# A minibinder against a YCII-related domain-containing protein

The surface this minibinder covered on its target, a YCII-related domain-containing protein, ran along a helical stretch and onto a neighbouring strand and loop. It had a hydrophobic patch in the middle, bordered by acidic side chains and arginines.

Target sequence: MFIVTLTYIRPVEEIDAHMEAHVAWLRRHYESSLFVASGRQVPRVGGVILARSGDRAALEAVLAEDPFAQHKLARIDIVEFTPSMTAPGAEALKSI

Starting binder, 69 residues: NKEEEEEDKEFEYYIRIARKYYKRGGDEEDFELAMYYAENAVDYARRKKGGLRERLLERARRLMREILR

The predicted pose of the binder on its target:
């Protein structure tokens, strides 16, 4: 499973100008089942995307198409981990 | 009320954008964006203190309930 962190490197007003395109990009990859969950960081310094296990290079190609990456609005960092322990009711995370 | 105006600028920015997407209401993406900006308004309000915090939280949470209907 991948944890993708986006860290904003431009003012939030510039981020907001590209938010619709960014969400459209997210939606395409939810439709393909690559993305499992995503959200804003608190405080608002970036976002987080949880992606299914798979080819890291393929994920990197998908992330390069993010409008936030294309317009140099965010730094992207990727961590891969195996969810070997989960809380009761969250066992589905082991199958992602 | 100058102090209230200054502290409300960021809050009103988020509320305005959230309402823009909610009123547009064309698809699921619009509602997701409306919720995203309403949640940013909540986070802003949580950083305030006293009566201002409670007033802003009430406004932001009321908008969120409206969006979720």
């Amino acid at each position: 499973m991948f944890i993708v962190t986006l860290t904003y490197i431009r003012p939030v007003e510039e981020i907001d100008a590209h938010m619709e395109a960014h969400v459209a990009w997210l939606r395409r990859h939810y439709e393909s089942s690559l993305f499992v969950a995503s959200g804003r960081q608190v405080p608002r310094v970036g976002g987080v995307i949880l992606a299914r296990s798979g080819d890291r290079a393929a994920l990197e190609a998908v992330l390069a198409e993010d409008p936030f990456a294309q317009h140099k609005l965010a730094r992207i960092d990727i961590v891969e981990f195996t969810p070997s322990m989960t809380a009761p009711g969250a066992e589905a995370l082991k199958s992602i | 009320n100058k102090e209230e105006e200054e502290e409300d600028k960021e809050f009103e920015y988020y509320i305005r954008i959230a309402r823009k997407y909610y009123k547009r209401g064309g698809d699921e993406e619009d509602f997701e964006l409306a919720m995203y900006y309403a949640e940013n308004a909540v986070d802003y309000a949580r950083r305030k203190k006293g009566g201002l915090r409670e007033r802003l939280l009430e406004r932001a949470r009321r908008l969120m309930r409206e969006i979720l209907r």

All the structures and shifts in binding described here came from computation, not from experiment.

In the starting model, the binder's second helix laid E29, L33, Y36 and Y37 over the patch formed by target M19 and V23. On either side, binder E32 paired with target R27, and binder E39 and D43 with target R40. From the first helix, binder Y13 reached target D16, while binder Y21 and R24 met target E20. Each mutant was made from the best binder so far, the working design, and compared with it.

## The hydrophobic centre and its edges

If E29W with Y37H were tested, it should come out about level with the starting design. On the second helix, binder E29 had rested against target V23, and the larger tryptophan also reached L26, R27 and Y30. Binder H37, however, kept neither the tyrosine's hydrogen bond to target D16 nor its packing against D16 and M19. The binder shifted, and its Y36 took up a hydrogen bond to target D16 while its Y13 lost one. Gains and losses may have cancelled, and neither change was kept.

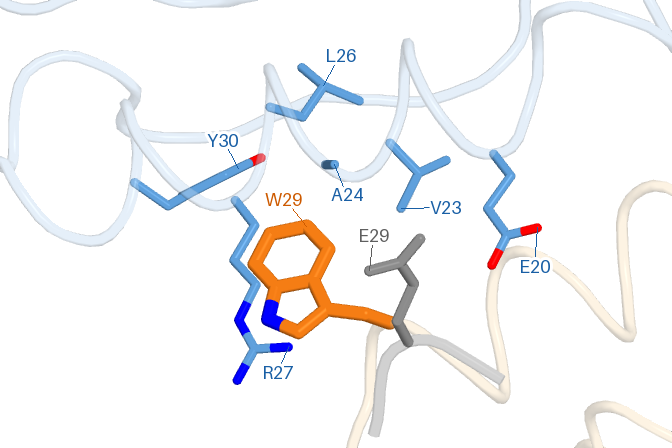
E29W near target V23, L26, R27 and Y30, with the old side chain in gray, the new one in orange and target residues in blue. These views use one predicted model apiece and draw its polar contacts as dashes; the description keeps to bonds found in a majority of the models.

L33A in the binder likely made it a far poorer partner. The leucine had extended from the second helix onto target M19 and V23, and with alanine there the binder could not be placed reliably. A methyl group was probably too short to cover that hydrophobic patch. The leucine stayed.

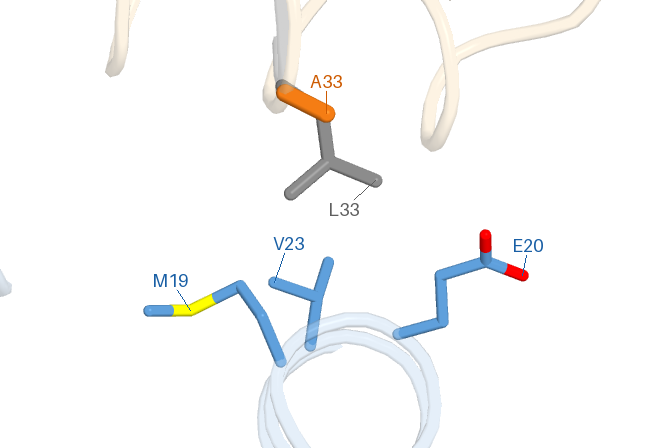
L33A laid onto the earlier design's pose, with target M19, E20 and V23.

The sequence containing E10Y and Y36F was predicted to bind more tightly. On the first helix, binder E10 had made no lasting contact, whereas tyrosine hydrogen-bonded to target E13, offering a donor to a carboxylate that glutamate would tend to repel. Binder F36 kept the old ring's packing against target M19, R40 and R44 but lost the hydrogen bond to R44. This mutant alone could not apportion the credit, and both changes entered the working design.

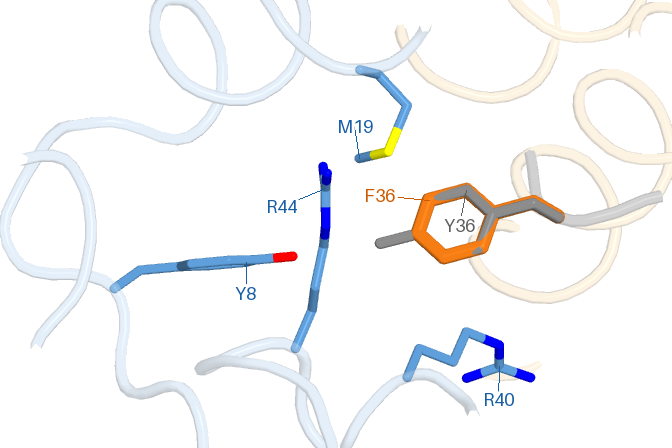
Y36F among target Y8, M19, R40 and R44.

Put to the test, Y13I with E32W should fall far behind the working design. Binder Y13 had lain against target E13 and hydrogen-bonded to D16, while binder E32 only grazed target V23 in that model. The mutant had no dependable binding pose. Isoleucine cannot supply the tyrosine's hydrogen bond, and tryptophan may have been too bulky, but either change could have been responsible. Both were dropped.

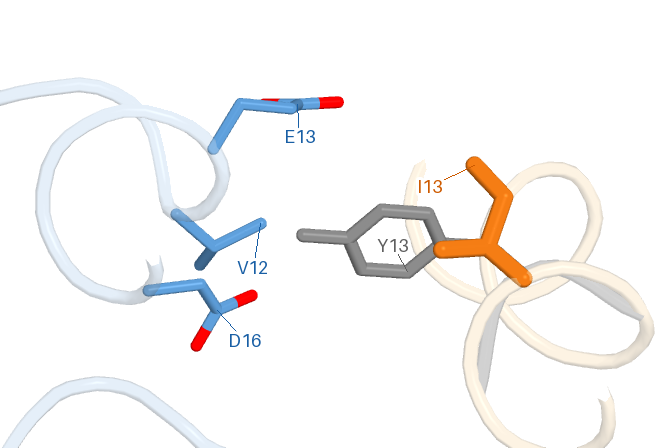
Y13I laid onto the earlier design's pose, beside target V12, E13 and D16.

With Y14D, the design was likely a much poorer binder. This first-helix tyrosine had only brushed target V12 and R44, so its contacts hardly explained why the mutant found no convincing placement. Aspartate is a poor helix former and might also have been unwelcome near the target's acidic residues. Y14 was retained.

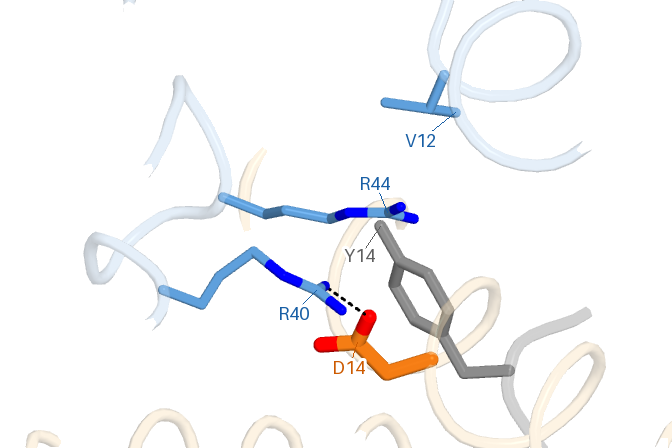
Y14D with target V12, R40 and R44.

The mutant carrying F36E was predicted to bind far more loosely. The binder's phenylalanine had sat among target M19, R40 and R44, and without it the docking became uncertain. Glutamate might look like a match for arginines, but this site seemed to need a broad, flat surface against the methionine and the long arginine side chains. The change was discarded.

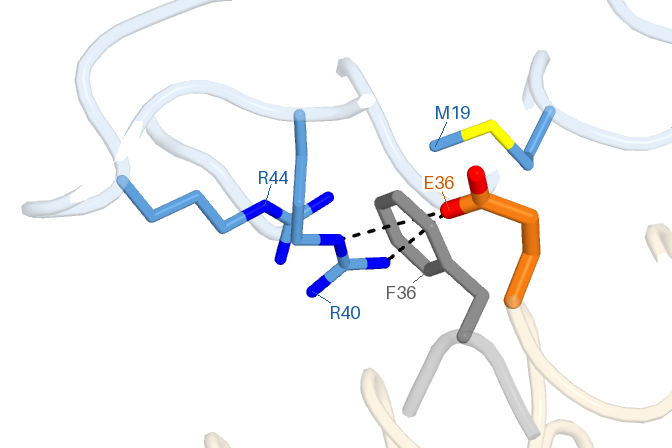
F36E with target M19, R40 and R44.

## Around the target's strand and loop

If Y44V were tested, it should come out ahead of the working design. Neither tyrosine nor valine at this position, late in the binder's second helix, touched the target consistently, so the contacts did not explain the gain. V44 was carried forward.

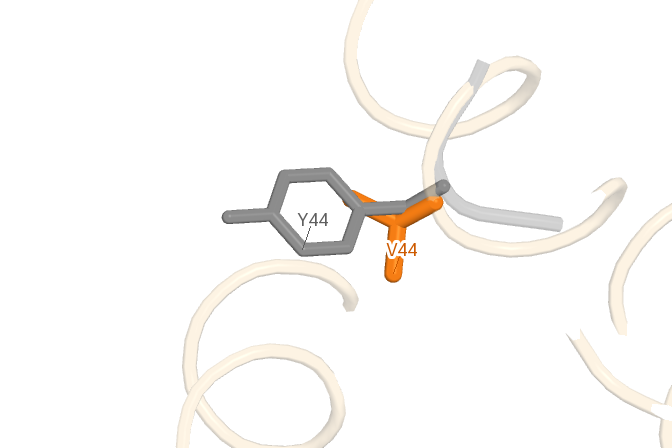
Y44V on the binder, with no target residue close enough to be drawn.

E39Y and N40G together likely gave a far poorer binder. On the second helix, binder E39 had held target R40 through a salt bridge and a backbone hydrogen bond, and binder N40 had packed against the same arginine. Their replacements scarcely reached it. New packing by binder E29 and L33 apparently did not compensate, and binder Y13 slipped off target E13. The lost charge pair and glycine's tendency to loosen a helix were both plausible causes. Neither change was kept.

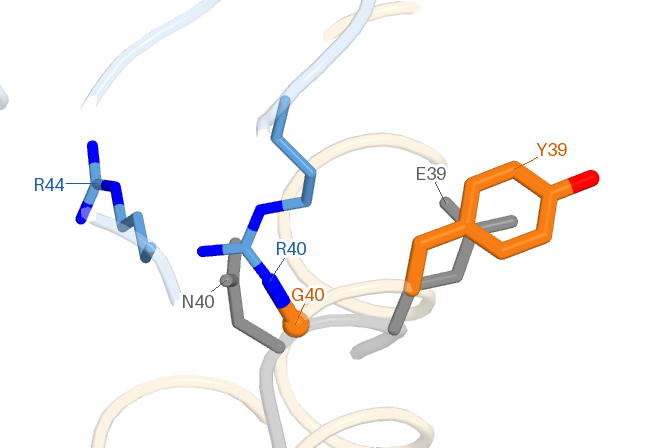
E39Y and N40G beside target R40 and R44.

The sequence containing R24K and D43E was computed to bind much more loosely. Binder R24, on the first helix, had formed a salt bridge with target E20, and binder D43, on the second, with target R40. Although both charges were preserved, no trustworthy pose emerged. Side-chain reach and shape may have mattered at either site or both, and the original residues stayed.

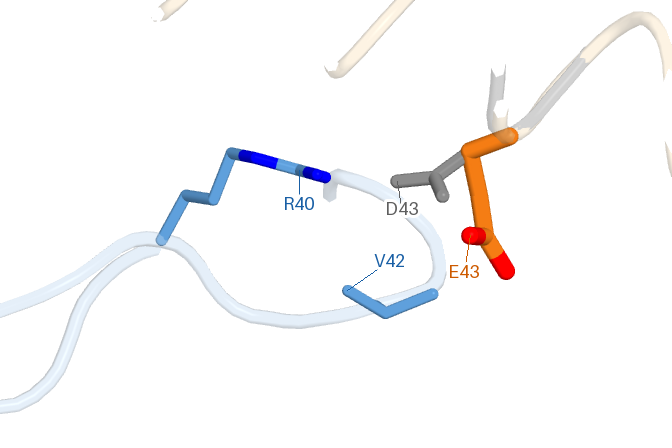
D43E laid onto the earlier design's pose, with target R40 and V42.

Tested alone, the reversion F36Y should finish level with the working design. The binder's tyrosine still packed against target M19 and R40, and it hydrogen-bonded to R44 where phenylalanine had simply leaned on it. Either ring seemed adequate, which suggested that E10Y had supplied the earlier gain. F36 remained.

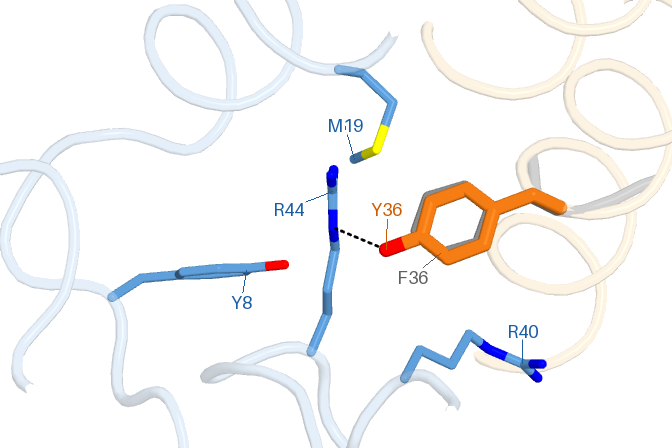
F36Y among target Y8, M19, R40 and R44.

K48Q likely left the binder on par with the working design. The residue lay in the loop after the binder's second helix, where neither lysine nor glutamine engaged the target steadily. The lost charge apparently mattered little, and the change was not adopted.

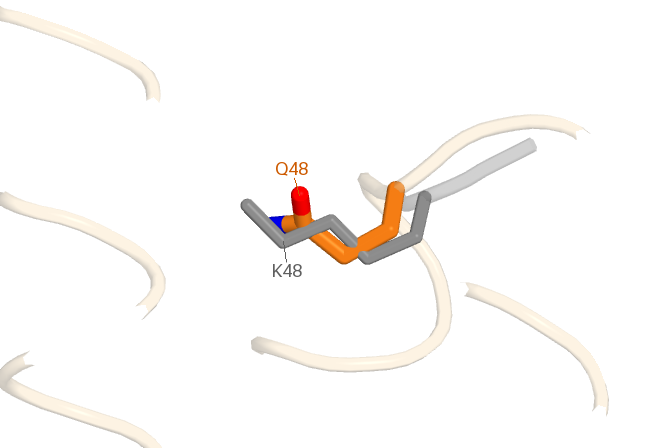
K48Q on the binder, with no target residue near enough to show.

## Along the target's helical face

The mutant with E32D was predicted to bind about as tightly as before. Binder E32 had formed a salt bridge with target R27, which the shorter aspartate could only just reach. That bridge therefore seemed to be worth little, as is common for charge pairs exposed to water. The working design was unchanged.

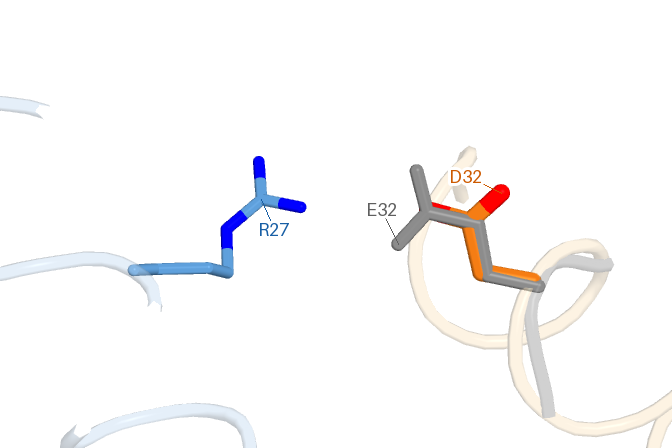
E32D beside target R27.

If Y10T were tested, it should come out behind the working design. Binder Y10 had packed against target V12 and E13 and hydrogen-bonded to E13, and threonine kept none of this. Its hydroxyl presumably sat too close to the backbone to span the gap. Added packing of binder L33 on target M19 did not make up the loss, and Y10 stayed.

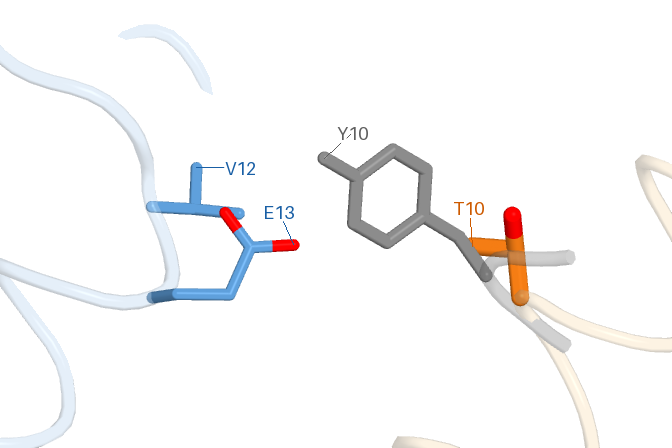
Y10T beside target V12 and E13.

E29V and E32Y together likely made a better binder. Binder E29 had touched target V23, and valine covered both V23 and R27. Binder Y32 traded the glutamate's salt bridge with target R27 for packing on V23. Meanwhile binder E28 took over the pairing with target R27, and binder L33 settled against target M19 and E20. The pair seemed to extend the hydrophobic cover while leaving the arginine a partner, and both changes joined the working design.

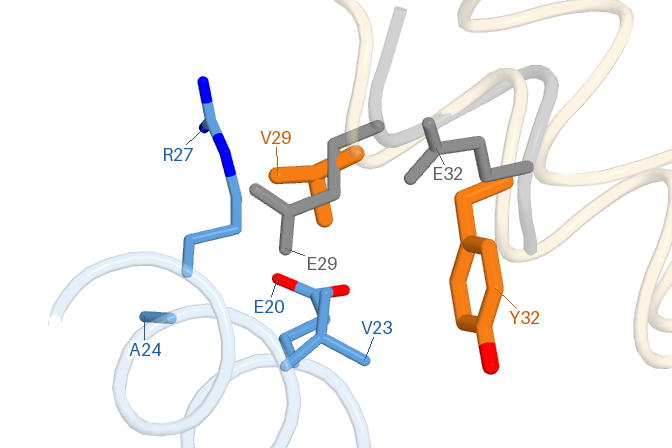
E29V and E32Y with target E20, V23, A24 and R27.

The sequence containing Y32D was predicted to bind more loosely. The aspartate gave up the ring's contact with target V23 for a salt bridge to R27. Binder D30 also paired with that arginine, but binder E28 let go of it, and binder V29 lost its packing on target V23 and R27. Nonpolar cover here appeared more valuable than extra charge pairing, so Y32 was kept.

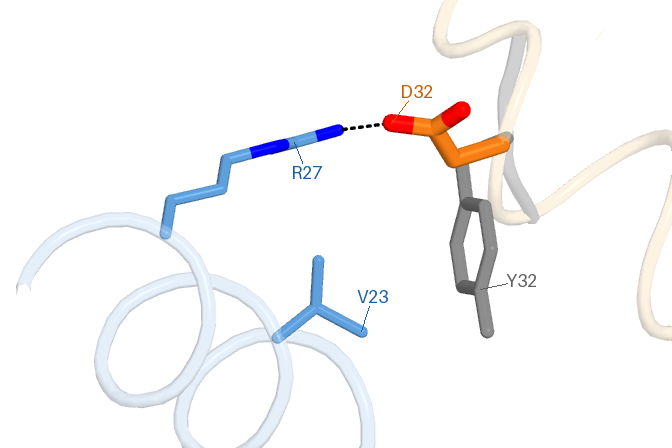
Y32D with target V23 and R27.

In a test, E6I combined with Y32D should land far behind the working design. Binder D32 again exchanged packing on target V23 for a salt bridge to R27. Position 6, early in the binder's first helix, made no stable contact as either residue. The steeper fall than with Y32D alone suggested an added cost from isoleucine, although the contacts did not show why. Both changes were set aside.

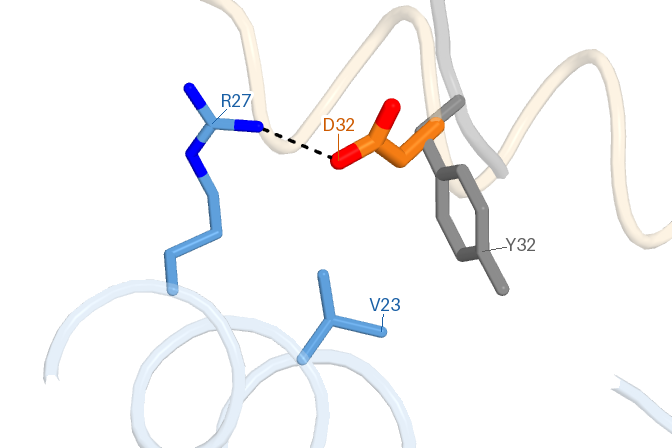
Y32D, in the mutant also carrying E6I, with target V23 and R27.

## The rim and positions beyond it

Y21W with N40T likely gave a binder on par with the working design. On the first helix, binder W21 still lay against target E20 but lost the tyrosine's hydrogen bond to it. Binder T40 packed against and hydrogen-bonded to target R40, which the asparagine had only skimmed in the working design. Elsewhere, binder I17 met target D16, and binder D30 came close to the like-charged target E20. These effects may have balanced, and neither change was taken forward.

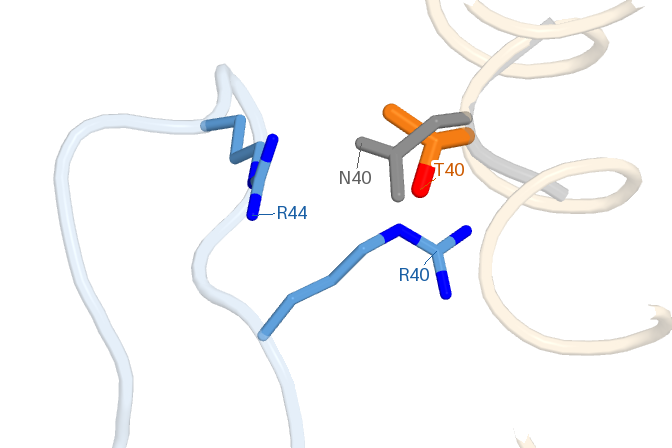
N40T beside target R40 and R44.

The mutant carrying Y22K and R59K was expected to bind with essentially unchanged strength. These positions, on the binder's first and third helices, had no persistent target contact before or after. Binder E39 lost its backbone hydrogen bond to target R40 at no evident cost. The working design stayed as it was.

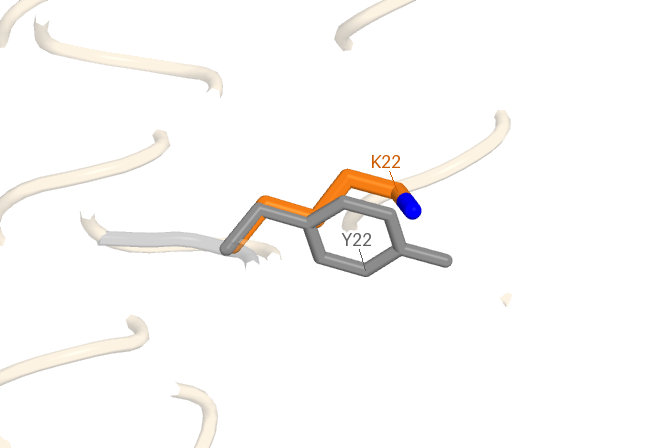
Y22K on the binder, with no target residue within drawing range.

## The whole interface

The best design carried E10Y, E29V, E32Y, Y36F and Y44V. It was predicted to be a far better binder than the starting sequence, and its interface was modelled with confidence.

Final sequence: NKEEEEEDKYFEYYIRIARKYYKRGGDEVDFYLAMFYAENAVDVARRKKGGLRERLLERARRLMREILR

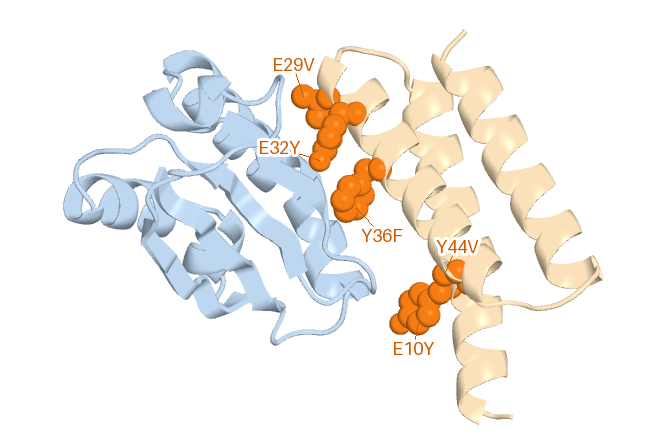
The final complex, with the target in pale blue, the binder in pale orange and side chains that differ from the start as orange spheres.

The predictions favored a binder that covered target M19 and V23 with substantial nonpolar side chains. That meant leucine at binder position 33, phenylalanine or tyrosine at 36, and tyrosine at 32, accompanied by valine at 29. Along the target's acidic edge they favored tyrosine at binder position 10, reaching target V12 and E13. The best model also retained binder Y13 and Y37 against target D16, and binder Y21 and R24 against target E20, though none of these was changed alone.

The target's arginines were met by acids at the margins: binder E39 and D43 for target R40, and binder E28 for target R27. Binder Y14 hydrogen-bonded to target R44, and valine was preferred to tyrosine at binder position 44 without any steady contact.

The predictions argued against shortening binder residues 10 or 33, and against replacing the rings at 14, 32 or 36 with acids, even with an arginine nearby. They also warned against the paired changes Y13I with E32W, E39Y with N40G, and R24K with D43E. On this surface, they favored keeping the original salt bridges to target E20 and R40 while widening the aromatic and nonpolar cover around them.